Biochemist: This site on a Thermoprotei cytidine deaminase mixes an acidic N-terminus with strands bearing both hydrophobic and basic side chains. How does an antibody Fv accommodate all of that?

The target: MDELIEKAIKLAKDYLKNSYSPYSGVKVTSVAITSSGEMFTGVNVENSSYGLSMCAERVAIFKAVSEGHRDIKTVVIVSNRAGFTYPCGACLQVMSEFNVETVVVTSPNGEVRVHRLSELFPMPFKLK

The starting Fv: VH: QITLKESGPTLVKPTQTLTLTCTVSGFSLTKYAVHWIRQPPGKALEWLGVIYQNDDKKYNAAFMSRLTITKDNSKNQVVLTMNNMDPVDTATYYCARQPHITSPLDYWGQGTLVTVSS VL: DIQMTQSPSSLSASVGDRVTITCKASQDVFFFVAWYQQKPGKAPKLLIYEAEKLQTGVPDRFSGSGYGTDFTFTISSLQPEDIATYFCQQNLDSPKTFGQGTKLEIK

Folding the sequences together gives this model.
Amino acid sequence: MDELIEKAIKLAKDYLKNSYSPYSGVKVTSVAITSSGEMFTGVNVENSSYGLSMCAERVAIFKAVSEGHRDIKTVVIVSNRAGFTYPCGACLQVMSEFNVETVVVTSPNGEVRVHRLSELFPMPFKLK
Amino acid sequence: QITLKESGPTLVKPTQTLTLTCTVSGFSLTKYAVHWIRQPPGKALEWLGVIYQNDDKKYNAAFMSRLTITKDNSKNQVVLTMNNMDPVDTATYYCARQPHITSPLDYWGQGTLVTVSS
Amino acid sequence: DIQMTQSPSSLSASVGDRVTITCKASQDVFFFVAWYQQKPGKAPKLLIYEAEKLQTGVPDRFSGSGYGTDFTFTISSLQPEDIATYFCQQNLDSPKTFGQGTKLEIK
Repeated sequence: MDELIEKAIKLAKDYLKNSYSPYSGVKVTSVAITSSGEMFTGVNVENSSYGLSMCAERVAIFKAVSEGHRDIKTVVIVSNRAGFTYPCGACLQVMSEFNVETVVVTSPNGEVRVHRLSELFPMPFKLK
Repeated sequence: QITLKESGPTLVKPTQTLTLTCTVSGFSLTKYAVHWIRQPPGKALEWLGVIYQNDDKKYNAAFMSRLTITKDNSKNQVVLTMNNMDPVDTATYYCARQPHITSPLDYWGQGTLVTVSS
Repeated sequence: DIQMTQSPSSLSASVGDRVTITCKASQDVFFFVAWYQQKPGKAPKLLIYEAEKLQTGVPDRFSGSGYGTDFTFTISSLQPEDIATYFCQQNLDSPKTFGQGTKLEIK
């Protein structure tokens, strides 16, 4: 589907209301897109013990993997935070594990940037 | 081995309907999209349309009123139907495979020349 | 519709020369650009995808670069078998438009 990124952004925006972010107020939705175009949403889920919080990107990827999909090609990120919200290092490492190729970041004013994963995370940790 | 092959008439009279079949092998139409492209003699490639894995379709607006793309996953066939042919529609018609969203066309058929004349 | 404007329309170069072809998109296509080689009477062959990635089996003398609207295709050392017409294509939106083509000849 040649409008797949646009559809994923619309879906992600609709899911922002499901974010659990009482401590920061920062709402993030991510959509993991498989090579066949299936979409899996994730929202950030905060915890009062901040180290237990889970990023939207990882929720989306783990949902896809739990449903039997390991061929994740694209990850889309939408946030209510001003400017572009980029994935953290932990999320980049998880993306690298599943050979994600494309990372799409957005801003609340509707701007879209598309990055190769290798641009954002050129030297991933690997065990061999 | 991945192949695509276009088949159908090579001569069509003005106003007639063209039907071309793309027969694929080595991959599933449930996993890959198929595009139709044409090339008038000595001219640039023109994108006609696509049928996606889930049967969604997109057509070039210039041809949308007379163009239909369908498929049969079990027969490995994608069918192009183009109504009201005109001599300007004389071209080589290709089908081509798209492996992933926003991916290029990695495998092409050999093409079939369709001539539209009296 | 996204227009792809390719230049030059034709090009003549010697074996061993560095050849550069450009393609300009009428709006932002990020890196979703492909380059194809088409020899007379043949279907196009994919050389470069996602602006810079080399398709399997394609010699590394072929390369590409670009992001946004301006894209470049390069043959680092022209070979006799590279005589062909080269096309760019944007893969972001329908219609998946092609450039007008660049006819490459050997002097």

Structural biologist: We can compare variants, bearing in mind that the structures come from a model and the effects on binding are computed from them, not measured. HC and LC mark the antibody's heavy and light chains, each numbered sequentially, and unprefixed residues belong to the target.

Biochemist: The first step pairs HC N54R with HC D56L. How does it fare?

Structural biologist: It ranks worse than the start. In CDR-H2, HC N54 has no steady target contact and HC D56 only grazes K7. The variant cannot be placed reliably, so contacts don't explain the drop.

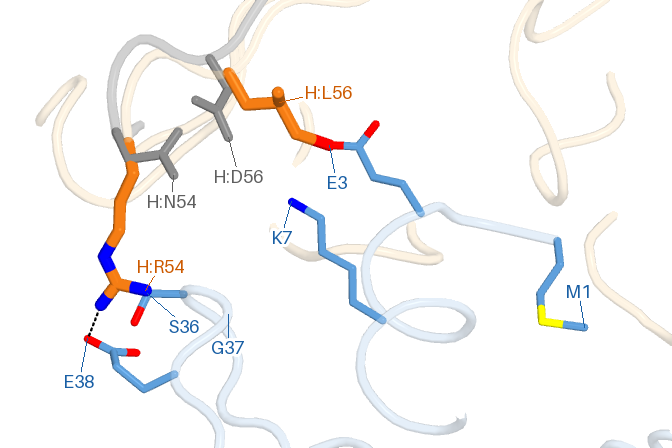
HC N54R and HC D56L near target M1, E3 and K7, with old side chains gray, new ones orange and target residues blue. Throughout, dashed lines are the polar contacts of just the one model drawn; the discussion ignores those that don't recur across predictions.

Biochemist: What about HC S103T with LC F30Y, LC F31P and LC L92E?

Structural biologist: That ranks worse too. In CDR-L1, LC F30 rests on V114 and LC F31 spans V114, H115 and R116, while the other mutated positions contribute little contact. Proline may spoil that packing, but the new pose is uncertain and no mutation is isolated.

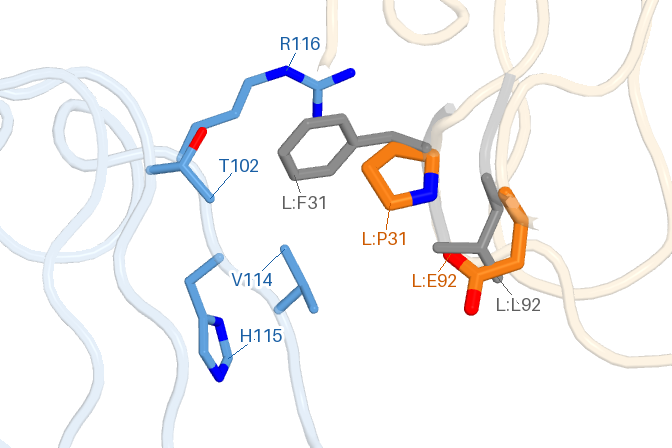
LC F31P and LC L92E, laid onto the earlier pose, with target V114, H115 and R116.

Biochemist: And LC D93T alone?

Structural biologist: It is more likely to bind, by the model, and becomes the current lead. In CDR-L3, LC D93 only brushes D2, whereas threonine hydrogen-bonds to it. A neutral hydroxyl plausibly suits this acidic neighbor better than another carboxylate.

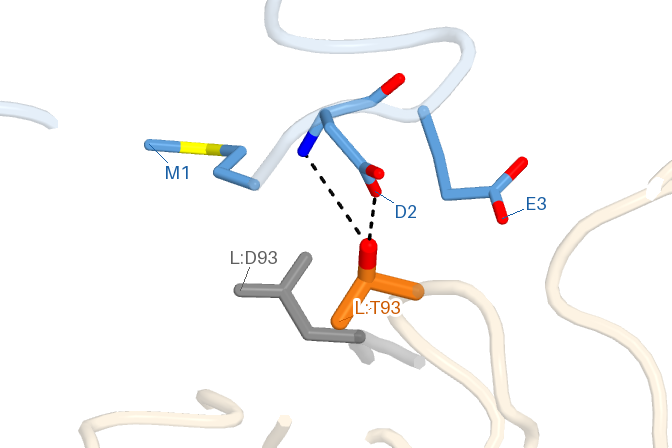
LC D93T beside target M1, D2 and E3.

Biochemist: From that lead, what does LC F30W do?

Structural biologist: It ranks far worse. In the current lead, LC F30 lies against both V112 and V114, a hydrophobic patch on a strand. Tryptophan yields no dependable pose, perhaps because its larger ring fits the patch poorly.

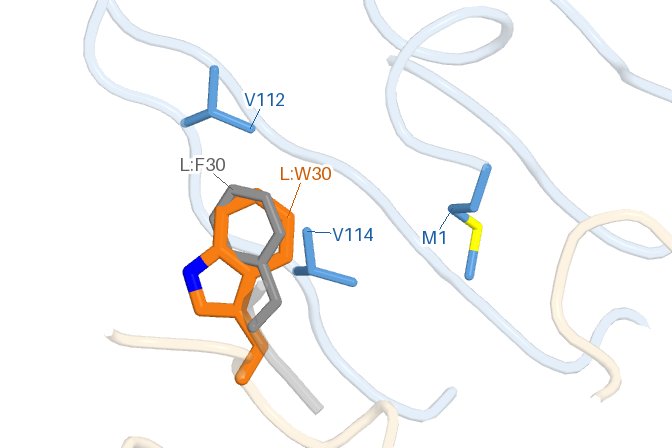
LC F30W with target V112 and V114.

Biochemist: Suppose LC F30W comes with LC A51E?

Structural biologist: Again the design ranks far worse. LC A51, in CDR-L2, lightly touches R116, which glutamate could in principle pair with. But no reliable complex emerges, and the added acid doesn't rescue the tryptophan.

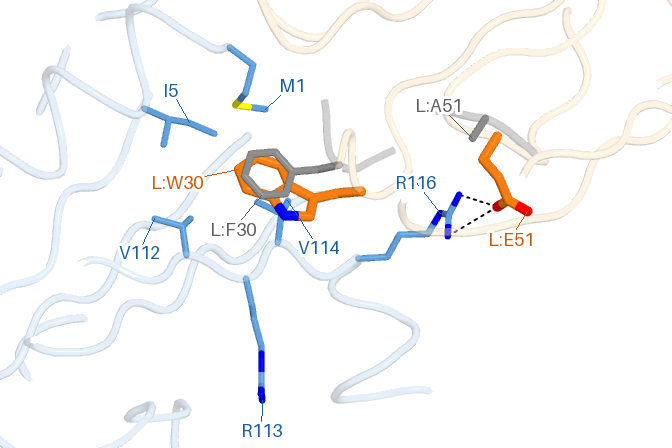
LC F30W and LC A51E with target V112, V114 and R116.

Biochemist: How about LC F30R?

Structural biologist: By the model, it is far less likely to bind. Its placement is unresolved, but I infer that a flexible, charged side chain is a poor substitute for a phenyl ring against V112 and V114.

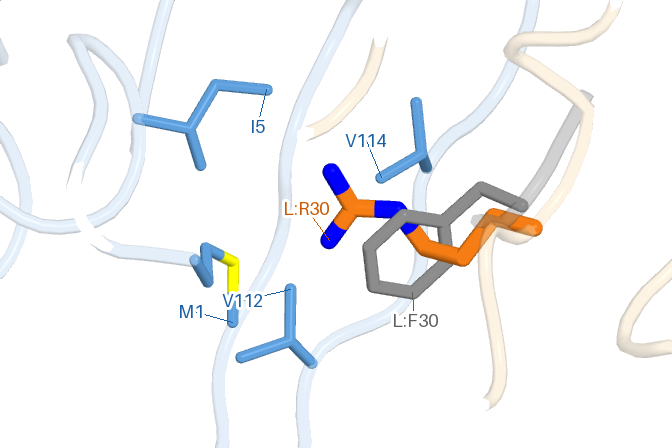
LC F30R, laid onto the earlier pose, with target V112 and V114.

Biochemist: What happens with LC F30W plus LC F31L?

Structural biologist: The pair ranks far worse. It alters neighboring rings that cover V112 and V114 through R116, and leaves no trustworthy pose. Since tryptophan alone is already damaging, leucine's share is unknown.

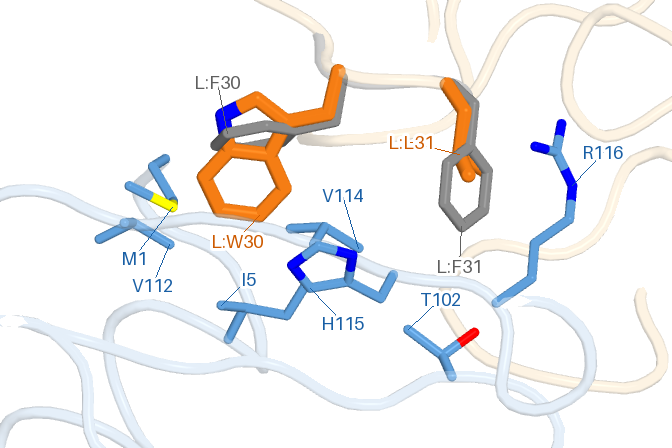
LC F30W and LC F31L, laid onto the earlier pose, with target V112, V114, H115 and R116.

Biochemist: And LC F31L with HC H100Q?

Structural biologist: It ranks far worse than the current lead. HC H100, in CDR-H3, sits against S35 and K73, while LC F31 covers V114 through R116. Either patch could be disturbed, and without a settled structure I can't divide the blame.

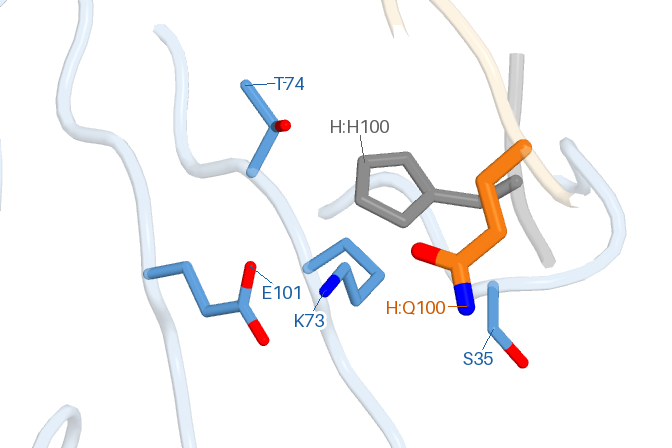
HC H100Q with target S35 and K73.

Biochemist: What does LC F31Q do by itself?

Structural biologist: Binding becomes far less likely, by the model. There is no reliable pose, but this step isolates the position. A polar amide probably cannot replace the broad ring face against V114, H115 and R116.

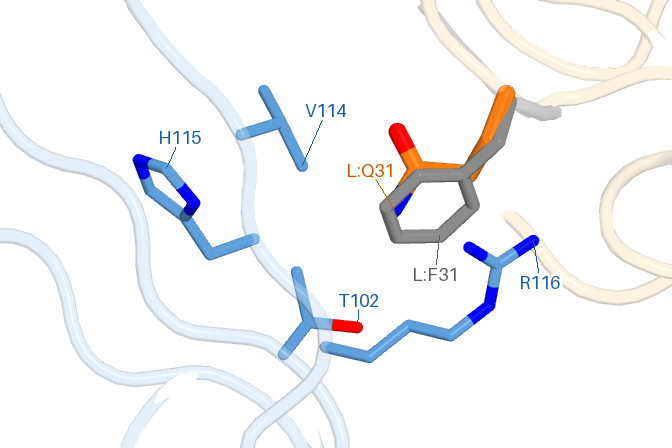
LC F31Q, laid onto the earlier pose, with target V114, H115 and R116.

Biochemist: How does LC F31L fare with LC S94R?

Structural biologist: It ranks far worse. The LC F31 ring is gone, and in CDR-L3 a small serine skimming D2 and E3 becomes a bulky arginine. The model cannot place this variant with confidence, and either mutation could be responsible.

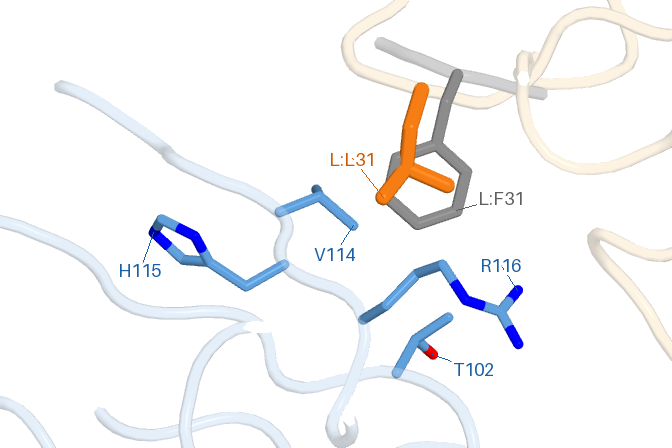
LC F31L with target V114, H115 and R116.

Biochemist: What about LC L92F with LC S94M?

Structural biologist: That ranks worse. LC L92 only grazes I5, whereas phenylalanine lies against M1 and D2, with hydrogen bonding between the backbones. LC M94 hardly reaches E3. The pose shifts, bringing HC T102 and LC F32 onto M1, but LC F30 leaves V112 and LC E50 loses a salt bridge to R116. Those losses may outweigh the gains.

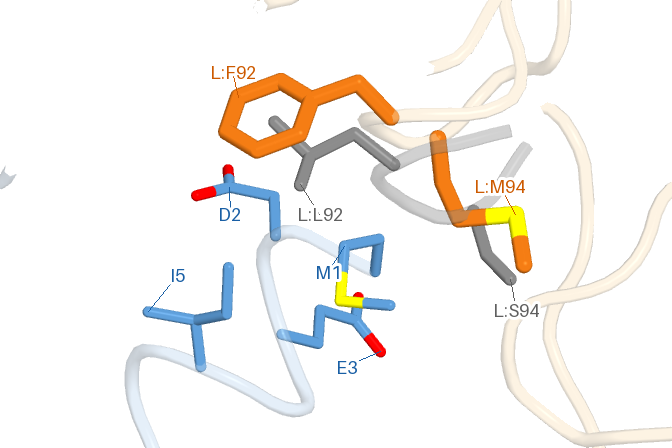
LC L92F and LC S94M with target M1, D2, E3 and I5.

Biochemist: And LC S94R on its own?

Structural biologist: The model makes it far less likely to bind. Serine's light contact with D2 and E3 gives way to an uncertain pose. Arginine looks complementary to those acids, so the trouble may be its size.

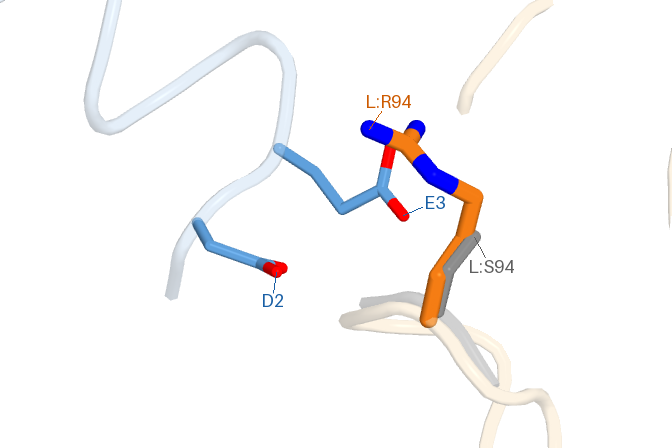
LC S94R, laid onto the earlier pose, with target D2 and E3.

Biochemist: What comes of HC I101V with LC T93N?

Structural biologist: It ranks better, and both mutations enter the current lead. Valine keeps isoleucine's hydrophobic contact with L4. LC N93 trades threonine's hydrogen bond to D2 for packing against E3, and HC K58 comes to rest on D2. The acidic segment may fit better, though neither mutation can take sole credit.

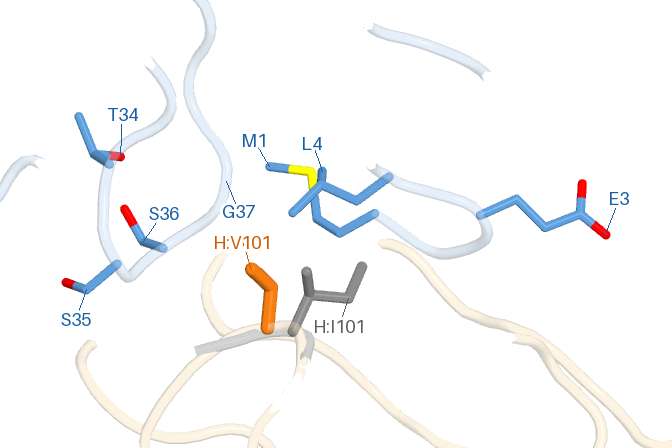
HC I101V with target L4, T34 and S35.

Biochemist: How about HC K58R with LC N93T?

Structural biologist: The ranking is about the same, so the current lead stays. In CDR-H2, arginine replaces lysine's packing on D2 with a salt bridge, but approaches the positive K7. HC Y52 gains a hydrogen bond to D2, and HC V101 meets M1 and D2. Meanwhile LC T93 gives up the E3 packing and only brushes D2. Gains and costs may cancel.

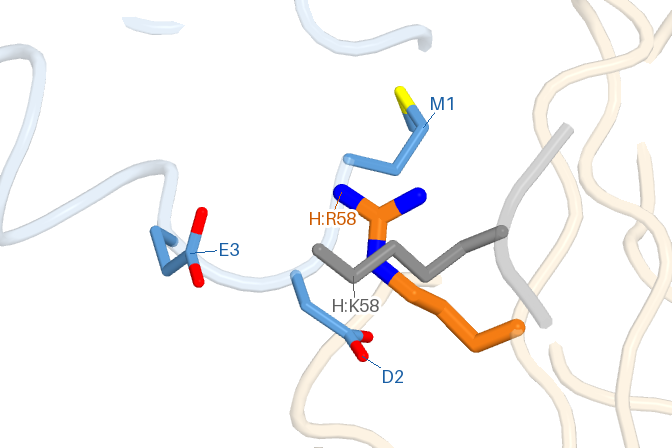
HC K58R with target M1, D2 and E3.

Biochemist: What is the effect of LC F30I?

Structural biologist: It ranks far worse than the current lead. Phenylalanine covers V112 and V114, while the isoleucine variant has no dependable placement. Isoleucine is hydrophobic too, so, taken with the other substitutions here, this suggests that the patch prefers the size and flat shape of a phenyl ring.

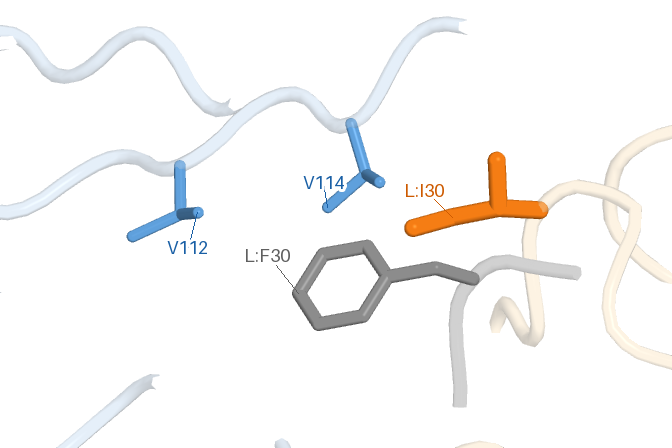
LC F30I with target V112 and V114.

Biochemist: And HC K58R, HC H100S, HC V101I and HC T102E together?

Structural biologist: This combination is more likely to bind, by the model, and becomes the current lead. HC S100 keeps histidine's contact with S35 and now hydrogen-bonds to K73. HC I101 reaches beyond L4 to I33, S35 and K73, with backbone hydrogen bonds to S35 and K73. HC E102 skims L4, I5 and K73, where threonine has no steady contact.

HC R58 adds a salt bridge to D2, again near K7, while HC Y52 hydrogen-bonds to D2 and LC N93 to the backbone of E3. The smaller serine may let CDR-H3 settle closer, but no mutation is isolated here.

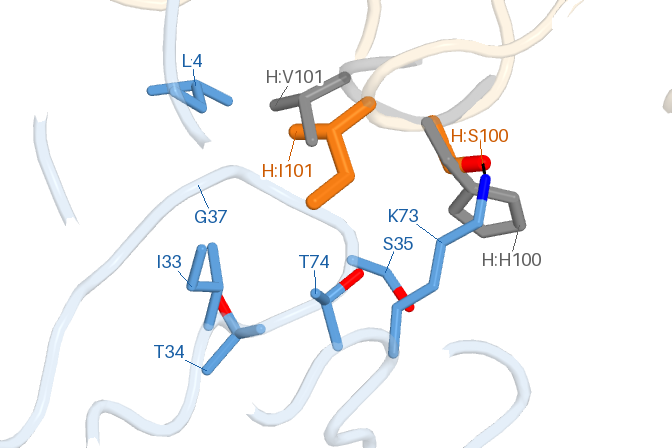
HC V101I and HC H100S with target L4, I33, S35 and K73.

Biochemist: Which design is best overall?

Structural biologist: That one, which ranks far better than the start and has a confidently predicted interface. It carries HC K58R, HC H100S, HC T102E and LC D93N, with HC I101 restored.

Its sequence: VH: QITLKESGPTLVKPTQTLTLTCTVSGFSLTKYAVHWIRQPPGKALEWLGVIYQNDDKRYNAAFMSRLTITKDNSKNQVVLTMNNMDPVDTATYYCARQPSIESPLDYWGQGTLVTVSS VL: DIQMTQSPSSLSASVGDRVTITCKASQDVFFFVAWYQQKPGKAPKLLIYEAEKLQTGVPDRFSGSGYGTDFTFTISSLQPEDIATYFCQQNLNSPKTFGQGTKLEIK

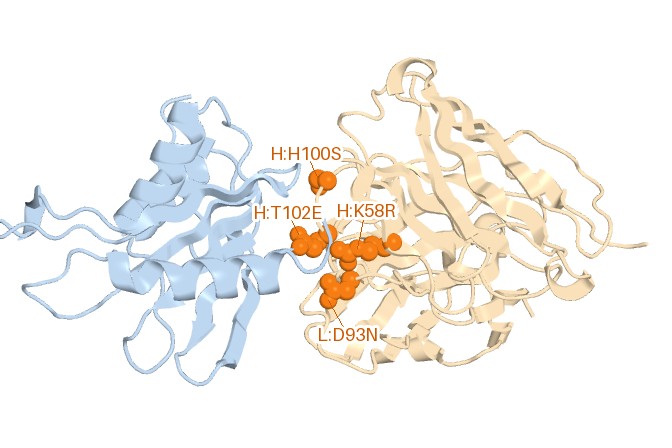
The final complex, with the target pale blue, the binder pale orange and side chains that differ from the start as orange spheres.

Biochemist: So what does this target want from a binder?

Structural biologist: The predictions favor phenylalanine at LC 30 and LC 31, covering V112 and V114 through R116. LC F32 adds packing, LC E52 forms a salt bridge with R116, and framework LC Y67 hydrogen-bonds to the backbone of V114, though no step varies these.

At the acidic N-terminus, they favor a neutral polar residue at LC 93 and a small serine at LC 94, with HC Y52, LC K96 and a basic residue at HC 58 around D2. In CDR-H3, the best-ranked combination puts a small hydroxyl at HC 100 beside K73 and a branched hydrophobic side chain at HC 101 against L4 and I33.

They disfavor aspartate at LC 93, arginine at LC 94, and new N-terminal contacts that come at the expense of the strand. Above all, they favor leaving LC F30 and LC F31 in place, since every variant that changes either ranks worse, usually by a wide margin.